# Editing a nanobody against FliS

The target was FliS, a flagellar export chaperone from Brevibacillus.

Target sequence: MSNLLQQNAYLRNSIDTAQPAQLLIMLYDGAIKFAKLTIEAIKENKIVEAHNYNLRVQNIIEELMSTLNHDYEISKQLHSLYEFYLHLLITANMTKDIAPIQEFLAQFTELRNSWLQASKVARSNG

Starting nanobody: DVQLQESGGGLVQAGGSLRLSCAASGSLLSARLSGWWRQAPGKEREFVARISREGTTFLADSVKGRFTISIDSAENTLALQMNRLKPEDTAVYYCFAYYSRAYWGQGTQVTVSS

A model of the two together, with the target as the first chain:
């Protein structure tokens, strides 16, 4: 997973044309923040807060899906991953279980770090 | 509120087939996710299958290859085709549609006799 993003032309094109890597990392960090808040709200039995925080994460994932440029092969893989993440988030919101959110966090944080590393490589090569 | 109504449950012999249907009062193509969960006696509710508004499907490992999920957009119904049924598939099956929250059907009983 992580090395694929470092070599992907999609990230290089994004960085070169619009500095969208900053926006992407900000969206990832927002999703991670609200996912952590969702877990804490569930543990404290604050069901309405947990629902609303989880919904914010879902909205971010849909935003990421809507901005994919499907001219690139990596976007098909990202689309499948984002659909899986949406499934995890929805499952957690339906059941109020933290396990699906913990799985989301682990994978999404790794993906976020891969984007950060890919952006460093792209700037170094450019 | 979206209302969901399951139908098609019943008693079937092992190896047989059933088709569950779920009629929805709200558009299933506008849901983020639609699908089926089931609950066997004395067990926790478990995921069976889901379908996205774009038609991407995912099935639990225990039913993969035997069950198929689909949306009929013209009739606005969610279907679960269940083939090669086993006694372990015996459960109450619930359809759901998720928009900003989940809406559930009341459930339909599926019983598979050996």
């Amino acid at each position: 997973m992580s090395n694929l993003l470092q070599q992907n032309a999609y990230l290089r094109n994004s960085i070169d044309t619009a500095q969208p890597a900053q926006l992407l990392i900000m969206l990832y960090d927002g999703a991670i923040k609200f996912a952590k808040l969702t877990i804490e709200a569930i543990k404290e039995n604050k069901i309405v807060e947990a629902h609303n925080y989880n919904l914010r994460v879902q909205n971010i994932i849909e935003e990421l899906m809507s901005t994919l440029n499907h001219d690139y092969e990596i976007s098909k893989q990202l689309h499948s991953l984002y659909e899986f993440y949406l499934h995890l988030l929805i499952t957690a919101n339906m059941t109020k279980d933290i396990a699906p959110i913990q799985e989301f966090l682990a994978q999404f944080t790794e993906l976020r770090n891969s984007w950060l590393q890919a952006s460093k490589v792209a700037r170094s090569n450019g | 509120d979206v209302q969901l109504q399951e139908s098609g449950g019943g008693l079937v012999q092992a190896g047989g087939s059933l088709r569950l249907s779920c009629a929805a009062s709200g558009s299933l193509l506008s849901a983020r996710l639609s699908g089926w969960w089931r609950q066997a006696p004395g067990k926790e509710r478990e995921f069976v299958a889901r379908i996205s508004r774009e038609g991407t499907t995912f099935l639990a490992d225990s039913v993969k290859g035997r069950f198929t999920i689909s949306i009929d957009s013209a009739e606005n119904t969610l279907a679960l085709q269940m083939n090669r049924l086993k006694p372990e598939d015996t459960a109450v099956y619930y359809c759901f549609a998720y928009y900003s929250r989940a809406y559930w059907g009341q459930g339909t009983q599926v019983t598979v006799s050996s």

All structures described here, and every gain, loss or tie, were computed rather than measured.

## L33→F/R53→Y/Y98→S

The first mutant, L33→F/R53→Y/Y98→S (numbered sequentially along the chain), ranked far lower than the starting nanobody. Originally, L33 in CDR1 rested against the target's H87 and I90, and R53 in CDR2 formed a salt bridge with target E62. Y98 in CDR3 hydrogen-bonded to FliS residues Q58 and N93 and lay against Q58, I90 and M94.

The mutant could not be placed reliably on FliS. Losing a charge pair and a large ring could both have hurt, but the effects could not be separated.

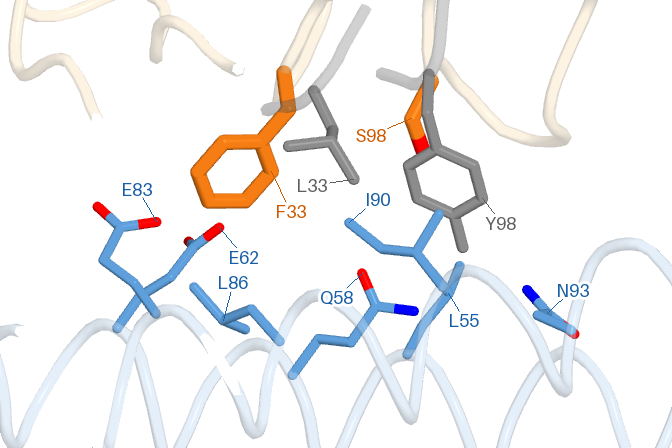
Y98→S and L33→F near target Q58, I90 and N93, with old side chains in gray, new ones in orange and target residues in blue. Throughout, dashed lines are the polar contacts of just the one model drawn; the text follows the consensus of the predictions, so the two can differ.

## S30→D/E54→H/S100→T

Together, S30→D/E54→H/S100→T were predicted to stabilize the complex. The binder's E54 had placed a negative charge near the target's E83, whereas H54 settled against both E83 and target H79. Position 30 made no lasting contact before or after, and T100 kept the serine's backbone hydrogen bond to target H51 and contact with L55. Elsewhere, binder F58 reached target F84, while binder R32 lost some contact with E62.

Relief of charge repulsion was a plausible explanation, although no mutant tested E54→H alone. All three edits entered the parent sequence, the best design so far.

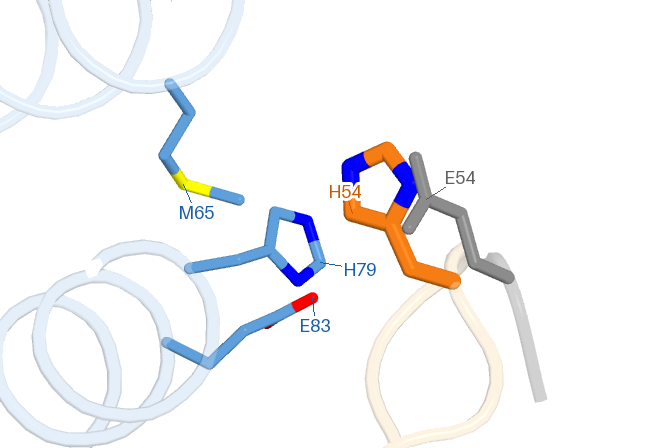
E54→H beside target M65, H79 and E83.

## L33→A

With L33→A, the modelled interaction got much stronger. Leucine had leaned on the target's I90, which alanine only grazed. However, binder R32 regained its close fit against target E62, and framework residue W37 reached target M94. The smaller side chain may have let its neighbors settle closer to the FliS helices. The edit was carried forward.

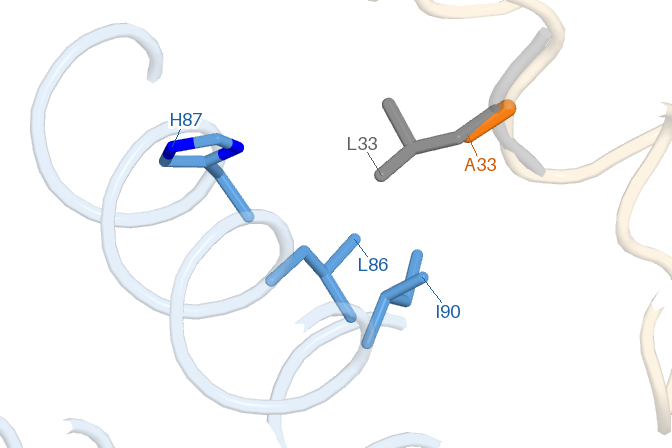
L33→A with target L86, H87 and I90.

## F58→Y/F96→I/Y98→R

The F58→Y/F96→I/Y98→R mutant was expected to be a much weaker binder. In the parent sequence, F58 covered the target's E83, F84 and H87, while F96 and Y98 both met target M94. No dependable arrangement emerged for the mutant. Placing a charged arginine by the nonpolar I90 and M94 of FliS may have been costly, though either other edit could have contributed.

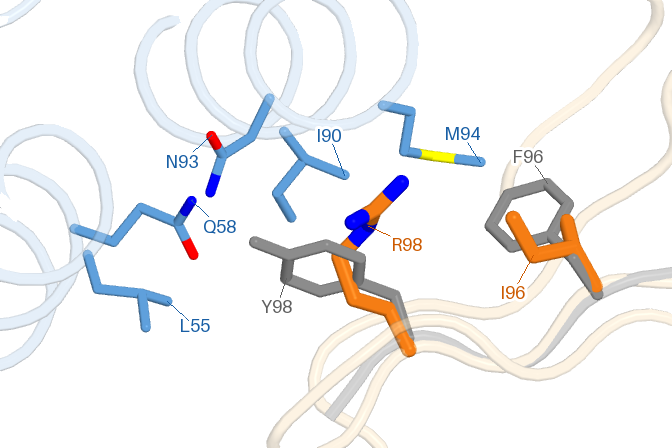
Y98→R and F96→I, overlaid on the parent sequence's pose, near target Q58, I90, N93 and M94.

## F58→M

F58→M left the ranking about where it was. Methionine kept the ring's contacts with target F84 and H87 but not E83. Meanwhile, binder R50 gained a salt bridge to E83 and a hydrogen bond to its backbone, binder W37 picked up target T91, and binder R32 loosened against E62. These shifts may have cancelled out, and the parent sequence kept F58.

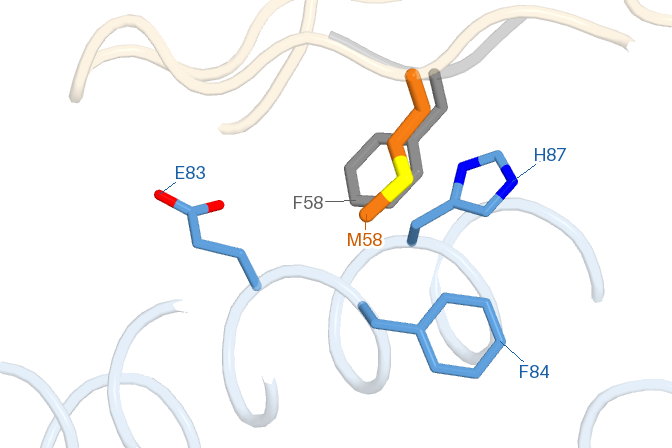
F58→M facing target E83, F84 and H87.

## R50→S

The CDR2 edit R50→S was computed to be favorable. Arginine had pressed against the target's H87 and hydrogen-bonded to it, whereas serine hardly reached it. The contacts alone did not explain the gain, though confining a long, charged side chain at an interface can cost more than its hydrogen bond repays. S50 joined the parent sequence.

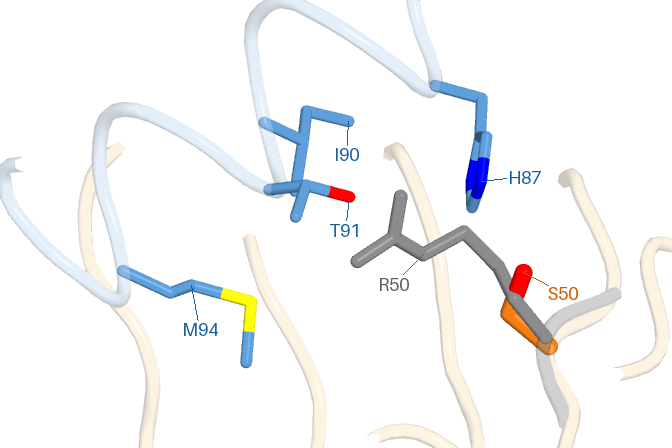
R50→S near target H87, I90, T91 and M94.

## S52→Y

The S52→Y mutant ranked lower than the parent sequence. Serine had hydrogen-bonded to the target's E83. Tyrosine gave that up to lie along target L86, H87 and I90, with hydrogen bonds to the side chain and backbone of H87. The broader contact apparently did not make up for losing a compact partner for the acidic E83.

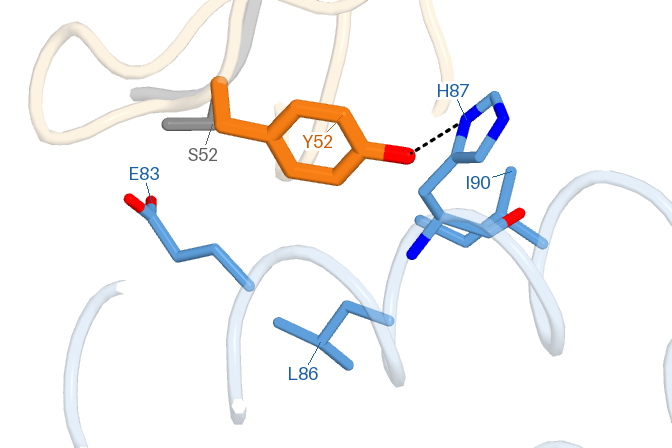
S52→Y among target E83, L86, H87 and I90.

## H54→N

H54→N was predicted to destabilize the complex severely. The histidine had sat against the target's H79 and E83, and without it the nanobody's position became uncertain. Asparagine is polar and uncharged but lacks a ring, which suggested that histidine's shape offered something beyond the absence of a negative charge.

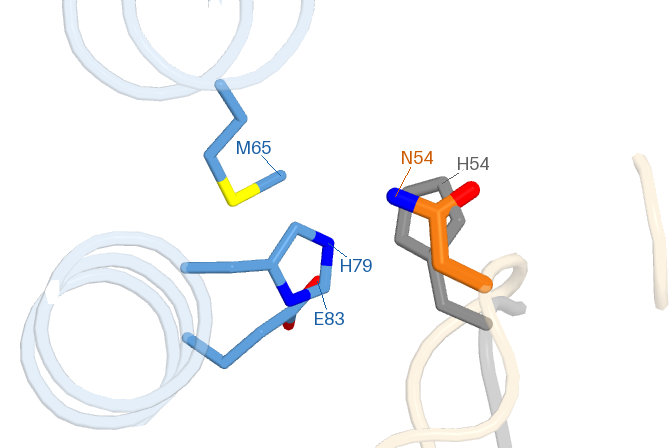
H54→N alongside target M65, H79 and E83.

## F58→L

After F58→L, the modelled interaction got weaker. Where phenylalanine had spanned target E83, F84 and H87, leucine reached only H87, and binder H54 also lost contact with E83. The tolerated methionine had still touched F84, so reach seemed to matter here as well as hydrophobicity.

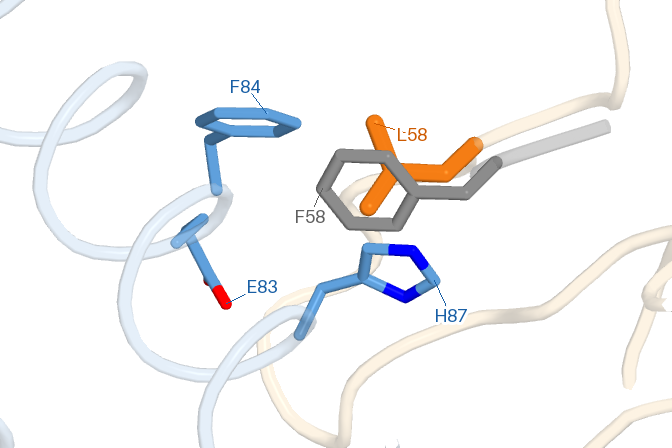
F58→L opposite target E83, F84 and H87.

## F58→I/R101→V/A102→K

The combination F58→I/R101→V/A102→K was computed to be highly unfavorable, and it yielded no trustworthy binding geometry. Beforehand, binder R101 had only brushed target H51, while A102 sat against target M94. Isoleucine may have shared leucine's short reach at position 58, and lysine may have suited the nonpolar M94 poorly, but neither was tested alone.

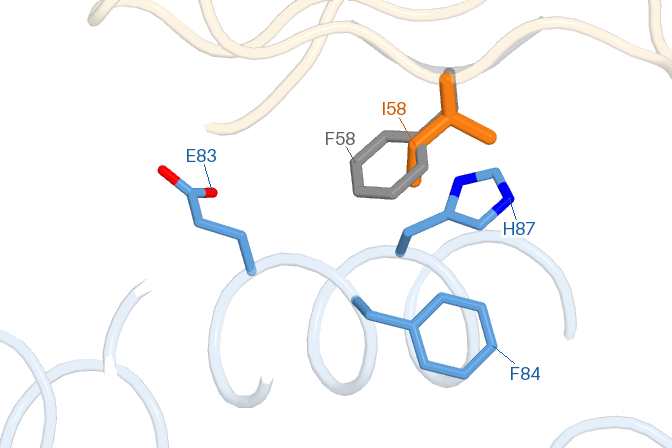
F58→I, overlaid on the parent sequence's pose, with target E83, F84 and H87.

## Y98→I

On its own, Y98→I ranked far lower. Isoleucine retained the contact with target M94 but lost the hydrogen bonds to Q58 and N93 and the fit against Q58 and I90. Nearby in CDR3, T100 came away from target L55 and A102 from M94. New contacts from binder R32 to target I90 and binder H54 to target M65 did not compensate. The ring appeared to help seat the surrounding loop.

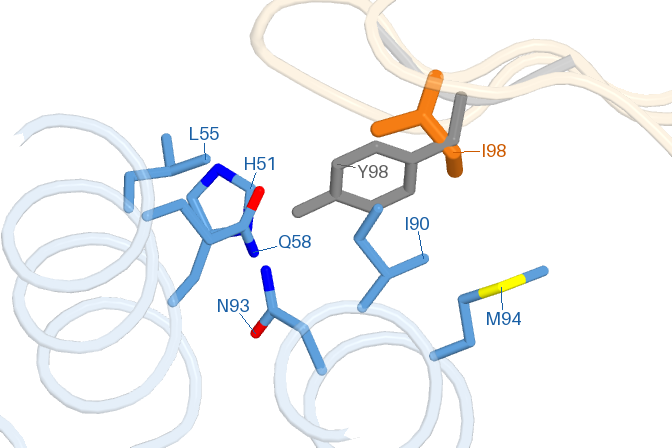
Y98→I amid target L55, Q58, I90, N93 and M94.

## S52→W/F96→L/R101→Y

A much weaker binder was expected from S52→W/F96→L/R101→Y. These edits replaced the serine bonded to target E83, a ring resting on target M94, and an arginine that skimmed target H51. The mutant's placement was too uncertain to reveal new contacts. A penalty for bulk at position 52 would fit the tyrosine result, without clearing the other edits.

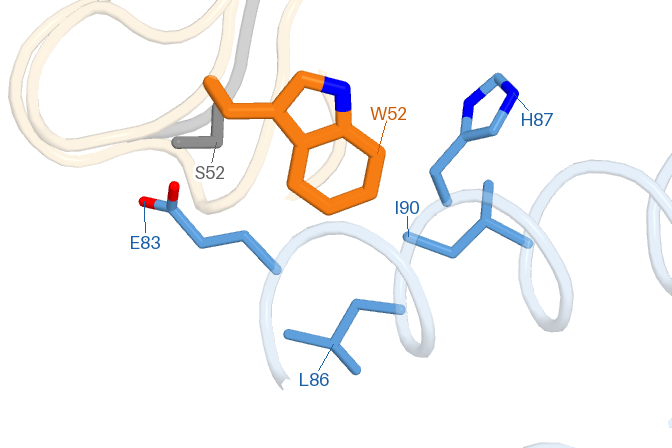
S52→W near target E83, L86, H87 and I90.

## S52→T/F96→G/T100→Q

With S52→T/F96→G/T100→Q, the modelled interaction became far weaker. T52 preserved the hydrogen bond to target E83 and added close contact with it. G96, however, scarcely reached target M94, and Q100 kept its backbone bond to target H51 but lost L55. Binder W37 also parted from target T95. The lost nonpolar contact seemed the likeliest cause, although no single edit could be blamed.

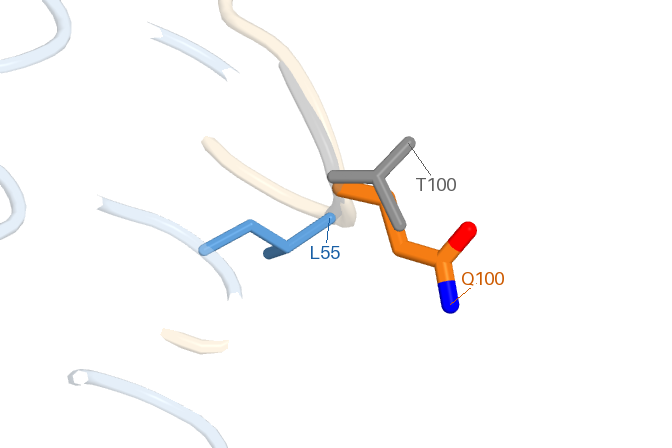
T100→Q next to target L55.

## T100→S

The reversion T100→S was computed to be roughly neutral. Both residues made the backbone hydrogen bond to target H51 and touched target L55, so threonine's extra methyl group seemed to add little. This also hinted that the earlier S30→D/E54→H/S100→T gain came from its other edits. The parent sequence retained T100.

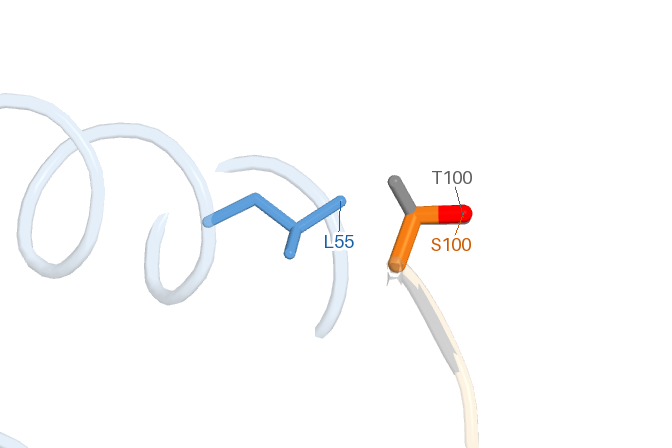
T100→S beside target L55.

## Y98→F

Y98→F ranked about level with the parent sequence. Removing the hydroxyl eliminated the hydrogen bonds to target Q58 and N93, but the ring nestled among L55, Q58, I90, N93 and M94 of FliS. Binder T56 lost its hydrogen bond to target E83, and binder T100 its contact with L55. Set beside Y98→I, this suggested that the aromatic ring mattered more than the hydroxyl. Y98 stayed.

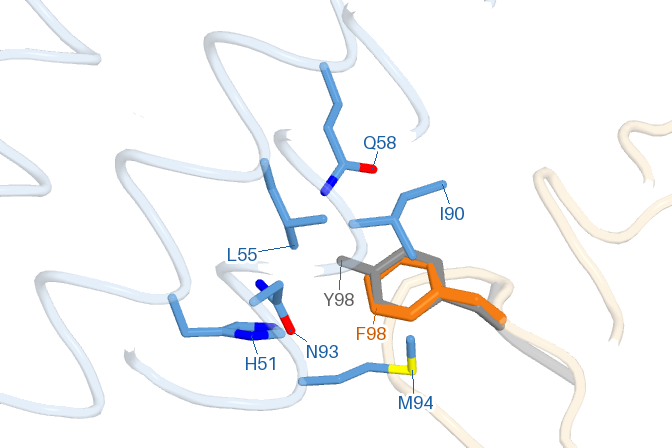
Y98→F surrounded by target L55, Q58, I90, N93 and M94.

## S52→I

S52→I was predicted to destabilize the complex. Isoleucine exchanged serine's hydrogen bond to target E83 for contact with target H87, and binder H54 slipped away from E83 too. As with tyrosine, a larger side chain appeared to be a poor substitute for a well-placed hydroxyl.

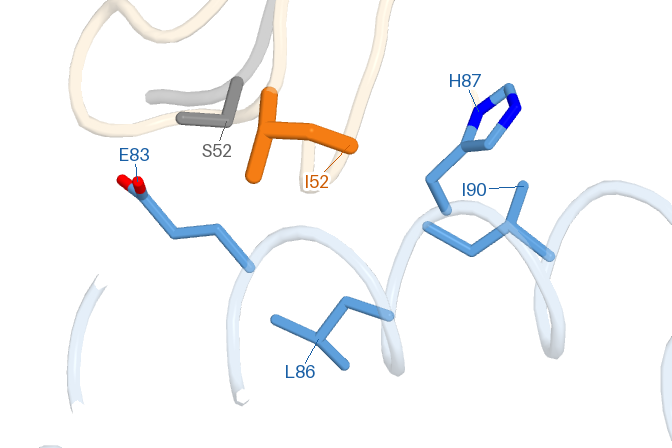
S52→I with target E83, L86, H87 and I90.

## The resulting design and what FliS wants from a binder

The best design carried S30→D/L33→A/R50→S/E54→H/S100→T. It ranked far higher than the starting nanobody, and its interface was predicted with confidence.

Final sequence: DVQLQESGGGLVQAGGSLRLSCAASGSLLDARASGWWRQAPGKEREFVASISRHGTTFLADSVKGRFTISIDSAENTLALQMNRLKPEDTAVYYCFAYYTRAYWGQGTQVTVSS

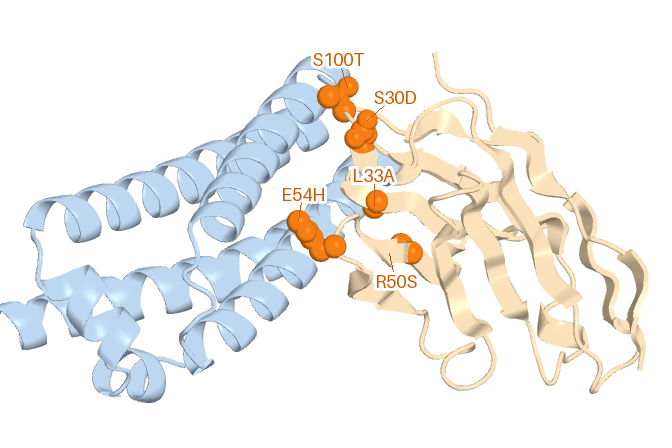
The whole final complex, with FliS in pale blue, the nanobody in pale orange and side chains that differ from the start as orange spheres.

The predictions favored a nonpolar cluster around the target's M94, built from binder W37, F96, Y98, A102 and W104. Position 98 did best with an aromatic ring, either tyrosine or phenylalanine. Nearby, serine and threonine served about equally at position 100, against target H51 and L55. Binder R32 and R53 supplied positive charges for target E62, though neither was edited alone.

Around the target's E83, the favored binder residues were histidine at 54 and small hydrogen-bond donors, S52 and T56. Position 58 called for a hydrophobic side chain able to reach target F84, such as phenylalanine or methionine. Facing target H87 and I90, less bulk was preferred, with alanine at 33 and serine at 50.

The same predictions argued against isoleucine at 98, leucine at 58, asparagine at 54 and bulky residues at 52. Less directly, they also warned against putting a negative charge beside the target's E83 or thinning the nonpolar cover over its M94.